# Fitting a nanobody to a putative Hamiltosporidium N-acetyltransferase

The site on this putative N-acetyltransferase from Hamiltosporidium poses a mixed chemical problem. A helix end, short stretches of strand and the C-terminal tail place greasy side chains beside charges and loop backbone. A binder has to cover the former without stripping water from polar groups that it cannot pair.

The target sequence, possibly one domain of the protein, is: MEYENKIIFEHTSIKNILEMIKIDKLIYPLKYRKTFYGQLCNSQVKHGYLFLLDQKYIGCCSYEIDKECSNAYIMTFGIVNTFRRKGIGKICLEKLEKKLLNEFGIPIFRLHVQTSNSEALSFYKKNGYEVIKIEESYYRNILPKSAYFLEKSFLI

The starting nanobody is: QVQLVESGGGLVQAGGSLRLSCTASGRVSGIKMNAWFRQAPGKEREFLATVLVASDSTYYMDSVKGRFTISRDKGKNTVYLQMDSLKPEDTAVYYCTALVKIGSYKKYWGQGTQVTVSS

Predicted starting complex, target first:
């Protein structure tokens, strides 16, 4: 909990979206489309945060809210390698979950992890996410195409 | 099916207090979460507070934290919103909700109760 009060979430906007693009390039091998980033600035249902520690951007995330089913889908979430310390990713994930619960009353969080990505799977499982199913043809343009569908519920 | 009936709204002076009630009927054993929302004229509906049935954990929007308290009476299938230190900007229609698992999750809404805070 040492970093919990020091990490600041900055909502994505036209003023900072280029910083998110830079962070995503450091974290992911994939390049997201310009429309994806545009939606994080303008959409009522798709949102993004940059994570700041000591005035440095250390990671980011994006999510989509389903108000009817009271869940959020985490589209991206990551910490820059040079800032990966014990507990920083966990702190940011927990702050995101708590923020969505406090701001929108969202108690259910969902995401996909490519089946080859054992590090991400382990991270989410340690943070209370469960594998609900495997979707064999989830990805269209990368191999393997299969993904684990994970869910965390505060309702249990 | 779950039905929700709110009560306790009304007119109150700034600085005053009001307690809202929301009584659930129907398949109440499936309720997993209760919440309160409000909608002021010309504004979008906003989340205020929630209580999770399994853990009794509560969460609050920052603007009402310390002033509003959500609670449950299991025996009466009733959820309360205690509102203290009321301000004119708290004037709104207040809605209760229940999130119910019947196969999938479904959110149910009450009809709302008006709260008016005079200056």
């Amino acid at each position: 909990m040492e970093y919990e009060n020091k990490i600041i979430f900055e909502h994505t906007s036209i003023k900072n979206i280029l910083e998110m693009i830079k962070i995503d390039k450091l974290i992911y091998p994939l390049k997201y489309r310009k429309t994806f980033y545009g939606q994080l600035c303008n959409s009522q249902v798709k949102h993004g945060y940059l994570f700041l520690l000591d005035q440095k951007y250390i990671g980011c995330c994006s999510y989509e809210i389903d108000k009817e089913c009271s869940n959020a889908y985490i589209m991206t979430f990551g910490i820059v390698n040079t800032f990966r310390r014990k507990g920083i990713g966990k702190i940011c994930l927990e702050k995101l979950e708590k923020k969505l619960l406090n701001e929108f009353g969202i108690p259910i969080f969902r995401l996909h992890v490519q089946t080859s990505n054992s590090e991400a799977l382990s991270f989410y499982k340690k943070n209370g996410y469960e594998v609900i199913k495997i979707e064999e043809s989830y990805y269209r343009n990368i191999l393997p195409k299969s993904a684990y569908f994970l869910e965390k519920s505060f309702l249990i | 099916q779950v039905q929700l009936v709110e009560s306790g709204g009304g007119l109150v002076q700034a600085g005053g207090s009001l307690r809202l009630s929301c009584t659930a009927s129907g398949r109440v054993s499936g309720i997993k979460m209760n919440a309160w929302f409000r909608q002021a004229p010309g504004k979008e509906r906003e989340f205020l507070a929630t209580v999770l049935v399994a853990s009794d954990s509560t969460y609050y929007m920052d603007s009402v934290k310390g002033r509003f308290t959500i609670s449950r009476d299991k025996g009466k299938n009733t959820v309360y919103l205690q509102m203290d230190s009321l301000k004119p900007e708290d004037t709104a229609v207040y809605y209760c909700t229940a999130l119910v698992k019947i196969g999938s999750y479904k959110k149910y809404w009450g009809q709302g109760t008006q709260v008016t805070v005079s200056s």

Numbering runs sequentially along each chain, without an antibody scheme. All structures here are computed, and every effect is judged from the modelled interface rather than measured.

At the start, the binder's framework Phe47 lies across target residues Asn102 to Gly105. CDR1 and CDR2 meet the target's tail, Phe154 to Ile156, while CDR2 also reaches the helix and CDR3 the loop around target Ser70.

## K32Q/K107R

The K32Q/K107R mutant is predicted to be helpful and becomes the running best. In CDR1, Gln32 rests on target Leu155 much as lysine did. In CDR3, Lys107 hydrogen-bonded to target Ser70 and the Lys67 backbone, whereas arginine bonds to the backbone of target Glu68 and Cys69 and leans on Glu68. Its broad guanidinium group suits neighbouring carbonyls, though the two swaps cannot be credited separately.

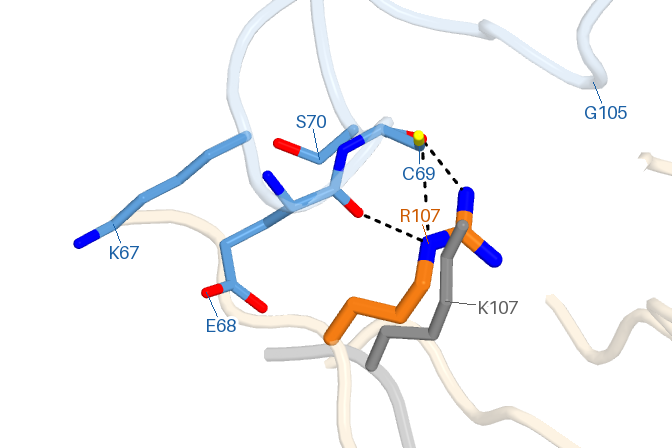
K107R beside target Lys67, Glu68, Cys69, Ser70 and Gly105, with the old side chain gray, the new one orange and target residues blue. These views use one predicted model apiece and draw its polar contacts as dashes; the discussion ignores those that don't recur across predictions.

## S104D

S104D has a positive predicted effect and is carried forward. The CDR3 serine had no stable partner, but aspartate forms a salt bridge with Arg110 on a target strand. With only one swap involved, this charge pairing is the likely source of the gain.

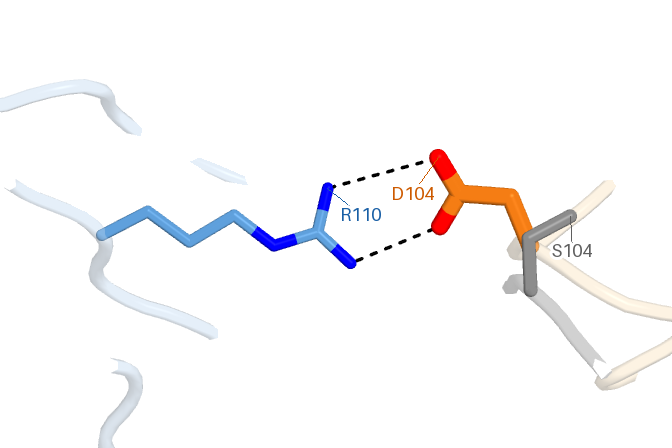
S104D with target Arg110.

## V28T/M33A/A54L/D56G

Together, V28T/M33A/A54L/D56G are predicted to be helpful, and all four join the running best. In CDR1, Met33 lay against target Gly105, Pro107 and Leu155, while alanine only grazes Leu155. In CDR2, Leu54 settles on target Ile156, which alanine merely brushed. Binder positions 28 and 56 make no lasting contact before or after, so contacts alone cannot apportion the gain.

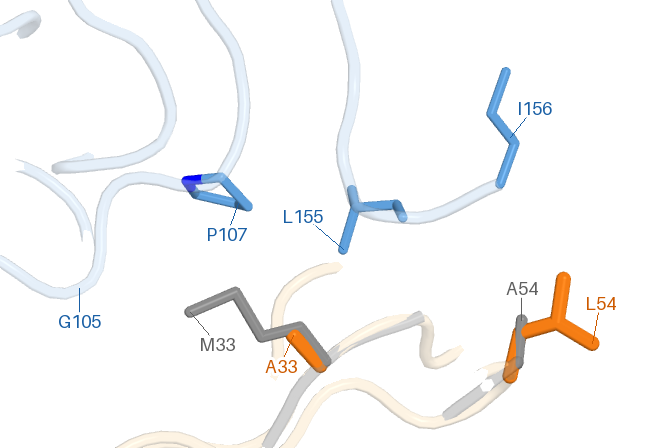
M33A and A54L with target Gly105, Pro107, Leu155 and Ile156.

## L54A

Reversing one of those swaps, L54A, is predicted to be harmless but brings no gain, so leucine stays. Alanine again just skims target Leu155 and Ile156, and the binder's Phe37 picks up target Cys69. The leucine therefore looks dispensable, suggesting that the previous gain owes more to the other three swaps.

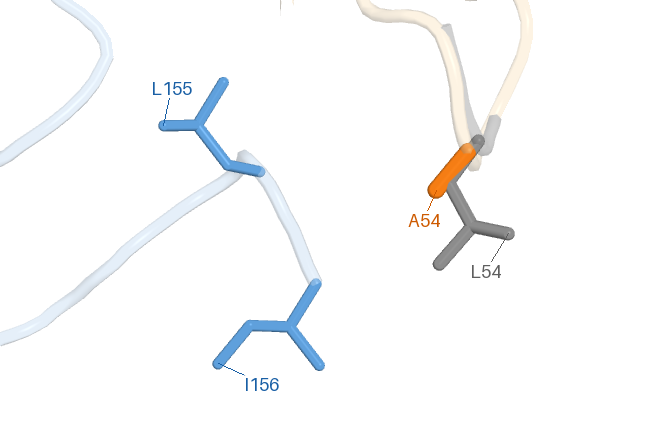
L54A with target Leu155 and Ile156.

## T50F/Y59L

For T50F/Y59L, both in CDR2, the predicted effect is strongly negative. Thr50 hardly reached target Gly105, whereas phenylalanine presses on target Leu101. Leu59 keeps the tyrosine's helix partners, Leu101 and Asn102, yet the backbone hydrogen bond from binder Met61 to target Asn102 disappears. The binder's Leu52 slides from target Phe154 to Leu155, and its Leu54 leaves Ile156. Reshaping the surface against the helix seems to shift the whole fit.

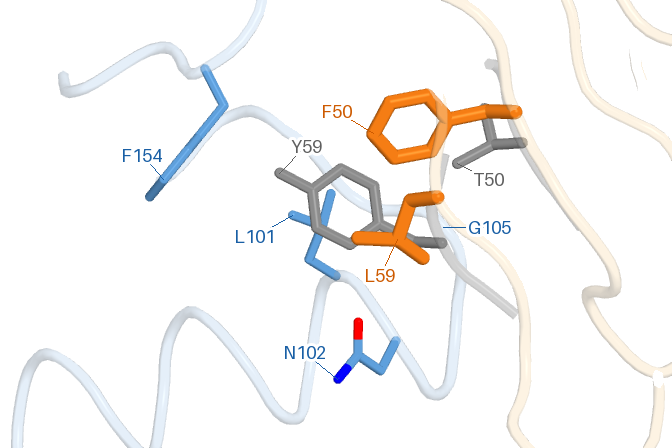
Y59L and T50F with target Leu101, Asn102, Gly105 and Phe154.

## A33L/T50N/Y59T/D104Y

A33L/T50N/Y59T/D104Y is predicted to be very harmful. Leu33 gains packing on target Pro107 and Leu155, Asn50 bonds to the target's Gly105 backbone, and Thr59 still meets the helix. However, Tyr104 finds no partner in place of the Arg110 salt bridge. Binder Met61 and Arg107 also lose their main-chain bonds to target Asn102 and Glu68, and Leu52 leaves target Phe154. The new contacts apparently cannot repay these losses.

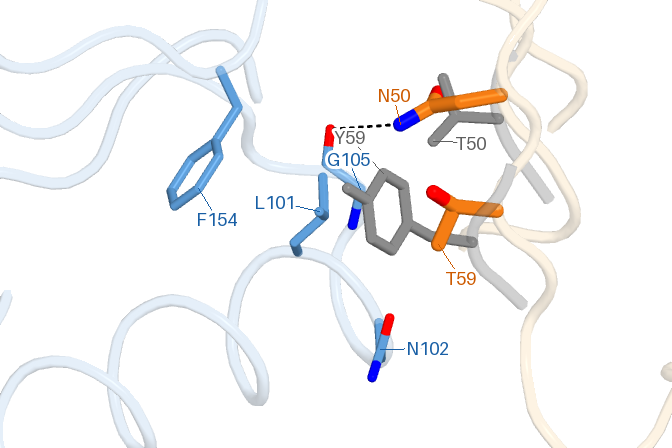
Y59T and T50N with target Leu101, Asn102, Gly105 and Phe154.

## R107Y

On its own, R107Y has a large negative predicted effect. Arginine held the target's Glu68 and Cys69 through hydrogen bonds, and with tyrosine the nanobody has no reliable modelled placement. A rigid, neutral ring probably cannot replace a flexible, positive donor against this loop.

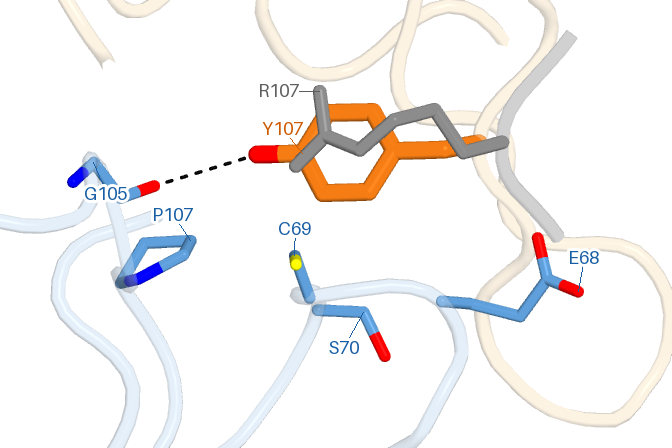
R107Y with target Glu68, Cys69, Ser70, Gly105 and Pro107.

## Y59H/Y105P/K106T/R107L

The Y59H/Y105P/K106T/R107L mutant is predicted to be severely harmful. Its docking is too uncertain to read new contacts. It replaces Tyr59 on the target helix, Tyr105 on target Ile108 and Leu155, and Lys106 and Arg107 beside target Glu68. Leucine has no side-chain donor, and proline constrains the CDR3 backbone, so there are several plausible causes.

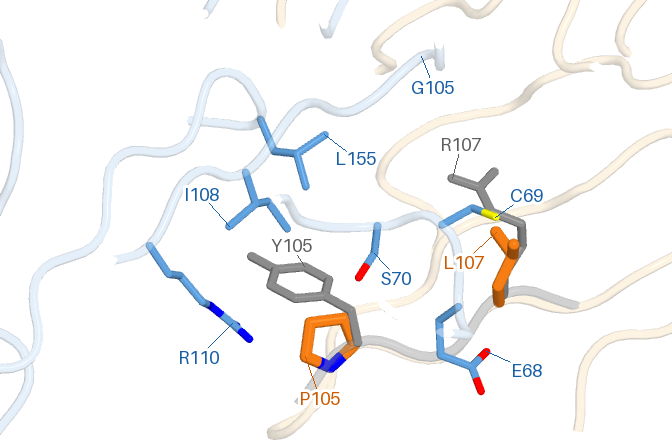
Y105P and R107L, with the mutant laid onto the earlier design's pose, near target Glu68, Cys69, Ser70, Gly105, Ile108, Arg110 and Leu155.

## L52K/L99F

With L52K/L99F, the predicted effect is again strongly negative, and no trustworthy arrangement emerges. Leu52 in CDR2 lay on target Phe154, and Leu99 in CDR3 on target Ser70. Lysine may bring an unpaired charge to a greasy contact, and phenylalanine may crowd the loop, but neither swap is tested alone.

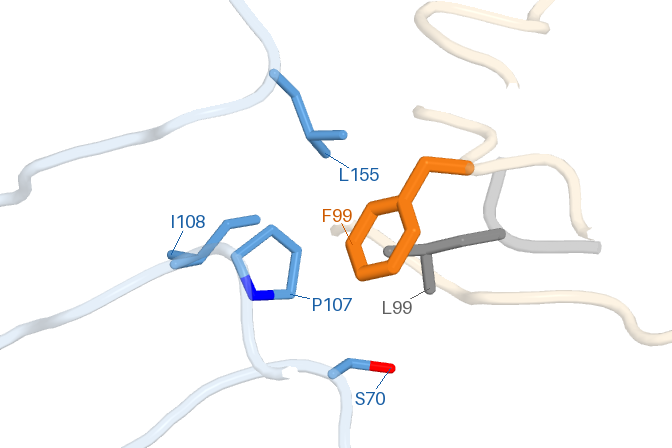
L99F with target Ser70, Pro107, Ile108 and Leu155.

## Q32G/A33D/L52I/Y59D

Q32G/A33D/L52I/Y59D is predicted to be highly harmful. Gly32 retains only a glancing contact with target Leu155, and Ile52 moves from target Phe154 to Leu155. Asp33 hovers by target Gly105, Pro107 and Leu155, none of which offers a countercharge. Asp59 scarcely reaches the helix, and binder Met61 loses its bond to target Asn102. Thinner packing and unpaired carboxylates probably both contribute.

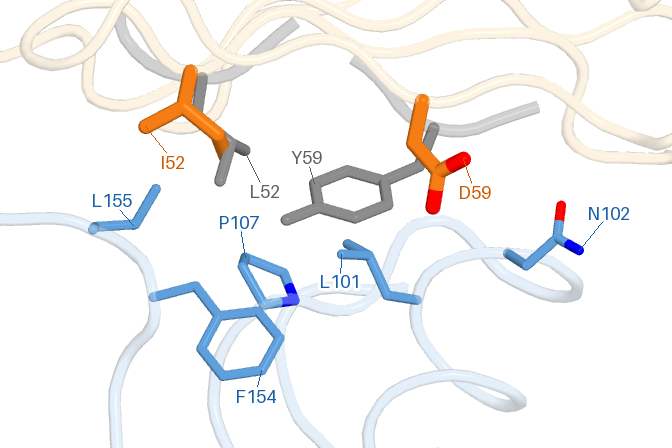
Y59D and L52I with target Leu101, Asn102, Pro107, Phe154 and Leu155.

## G30S/Q32Y/L54A/I102V

The predicted effect of G30S/Q32Y/L54A/I102V is negative. Tyr32 extends the glutamine's contact with target Leu155 to Ile156, while Ala54 withdraws from Ile156. Binder positions 30 and 102 have no steady partner in either form. L54A was neutral alone, which points to the other swaps or the combination, but the contacts do not explain the decline.

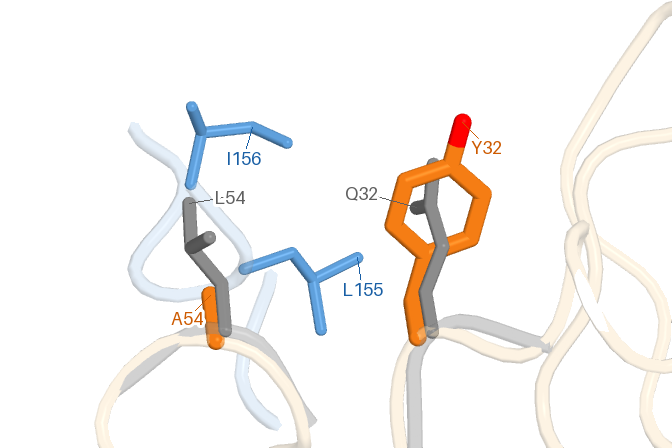
Q32Y and L54A with target Leu155 and Ile156.

## Q32L

Q32L is predicted to be harmless, without improving on the running best, so glutamine remains. Leucine lies on target Leu155 just as glutamine does, and binder Leu99 now reaches it too. Extra hydrophobicity here seems to buy little.

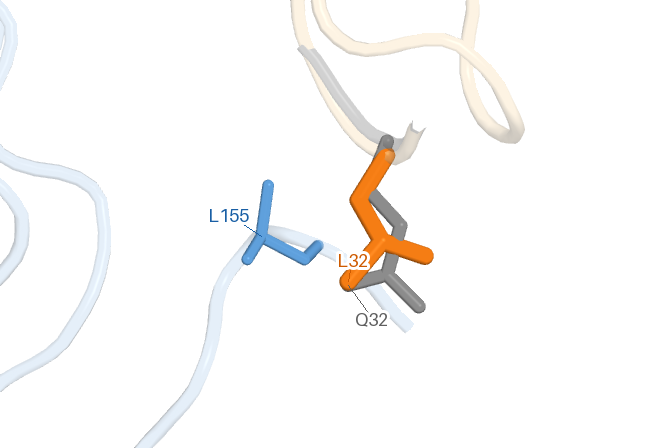
Q32L with target Leu155.

## K106R

The predicted effect of K106R is neutral, and lysine is kept. Either CDR3 side chain makes only slight contact with target Glu68, so exchanging one positive group for another changes little.

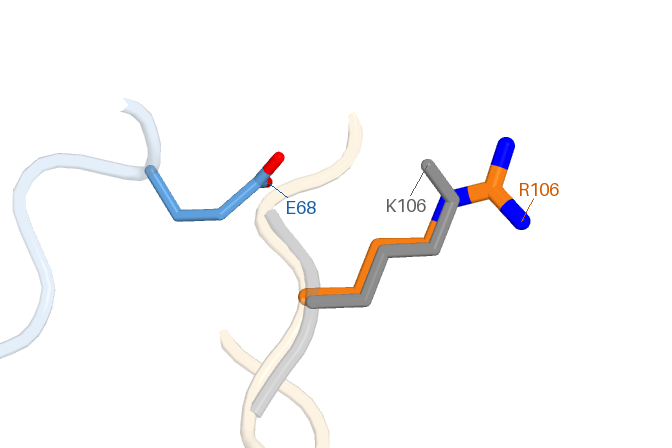
K106R with target Glu68.

## Y59W/D104Y/Y105F/R107G

The combination Y59W/D104Y/Y105F/R107G is predicted to be very harmful and leaves the binder's position uncertain. It removes the side chains that paired with target Arg110 and the Glu68–Cys69 backbone, and alters the rings against the helix and Ile108. Losing those polar anchors is a plausible cause, so the result says little about the two aromatic exchanges.

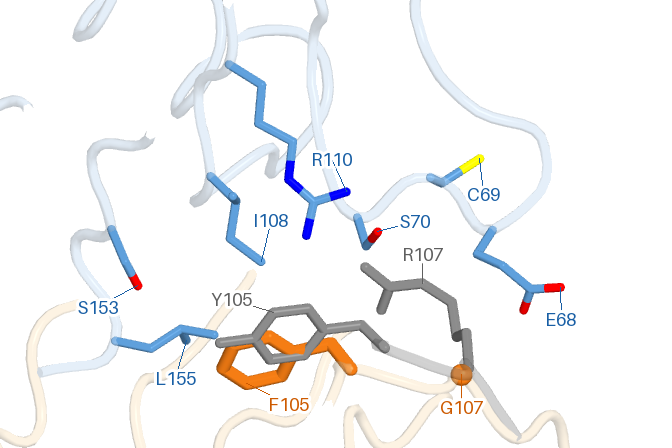
Y105F and R107G, with the mutant laid onto the earlier design's pose, near target Glu68, Cys69, Ser70, Ile108, Arg110, Ser153 and Leu155.

## Y105I/K106R

Y105I/K106R is predicted to be harmful. Isoleucine keeps the tyrosine's contact with target Ile108 but loses Leu155. Arg106 now forms a salt bridge with target Glu68, yet the bridge from binder Asp104 to target Arg110 breaks, and Tyr59 leaves target Asn102. Since K106R alone was neutral, the likelier cause is loss of the ring, which may hold CDR3 in position.

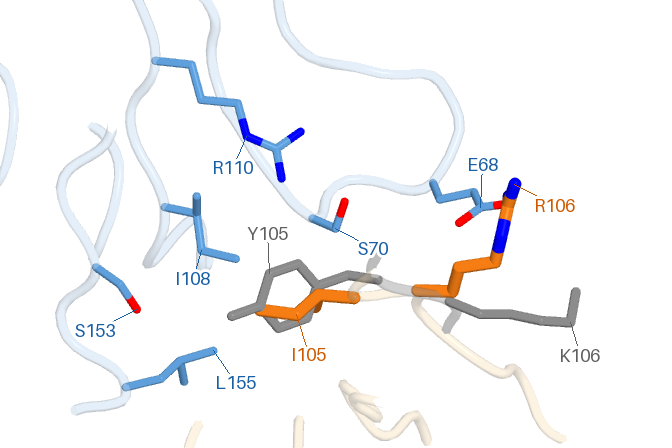
Y105I and K106R with target Glu68, Ser70, Ile108, Arg110, Ser153 and Leu155.

## The resulting design

The best design overall carries V28T/K32Q/M33A/A54L/D56G/S104D/K107R. It is predicted to be far better than the start, with a confidently modelled interface.

Its sequence is: QVQLVESGGGLVQAGGSLRLSCTASGRTSGIQANAWFRQAPGKEREFLATVLVLSGSTYYMDSVKGRFTISRDKGKNTVYLQMDSLKPEDTAVYYCTALVKIGDYKRYWGQGTQVTVSS

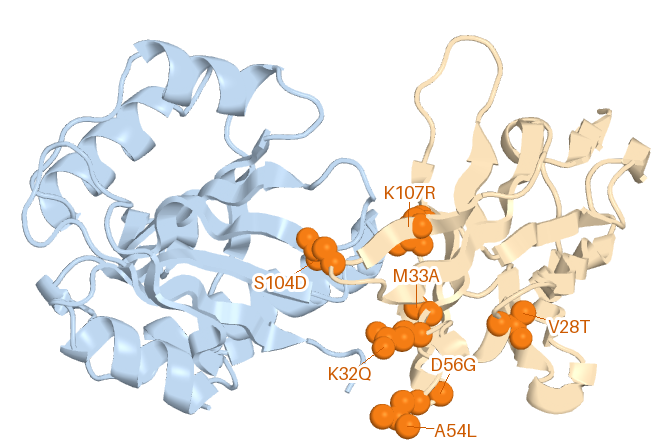
The whole final complex, with the target pale blue, the binder pale orange and side chains that differ from the start as orange spheres.

## What this target wants

The predictions favor a CDR3 with an acidic residue at 104 for target Arg110 and a long, positive hydrogen-bond donor at 107, here arginine, for the Glu68–Cys69 backbone. Between them, Tyr105 spans target Ile108 and Leu155.

Against the target helix, they favor keeping the binder's Tyr59 and the Met61 backbone bond, alongside Phe47, which is never varied. Leucines at binder positions 52 and 99 suit target Phe154 and Ser70. The evidence for 52, 59 and 99 comes only from combined swaps. Binder positions 32, 54 and 106 tolerate the single swaps tried, and alanine suffices at 33.

The models argue against an aromatic ring at binder position 107 and, less directly, against unpaired charges near the target's greasy residues. Above all, they disfavor new contacts that come at the cost of the existing salt bridge and backbone bonds.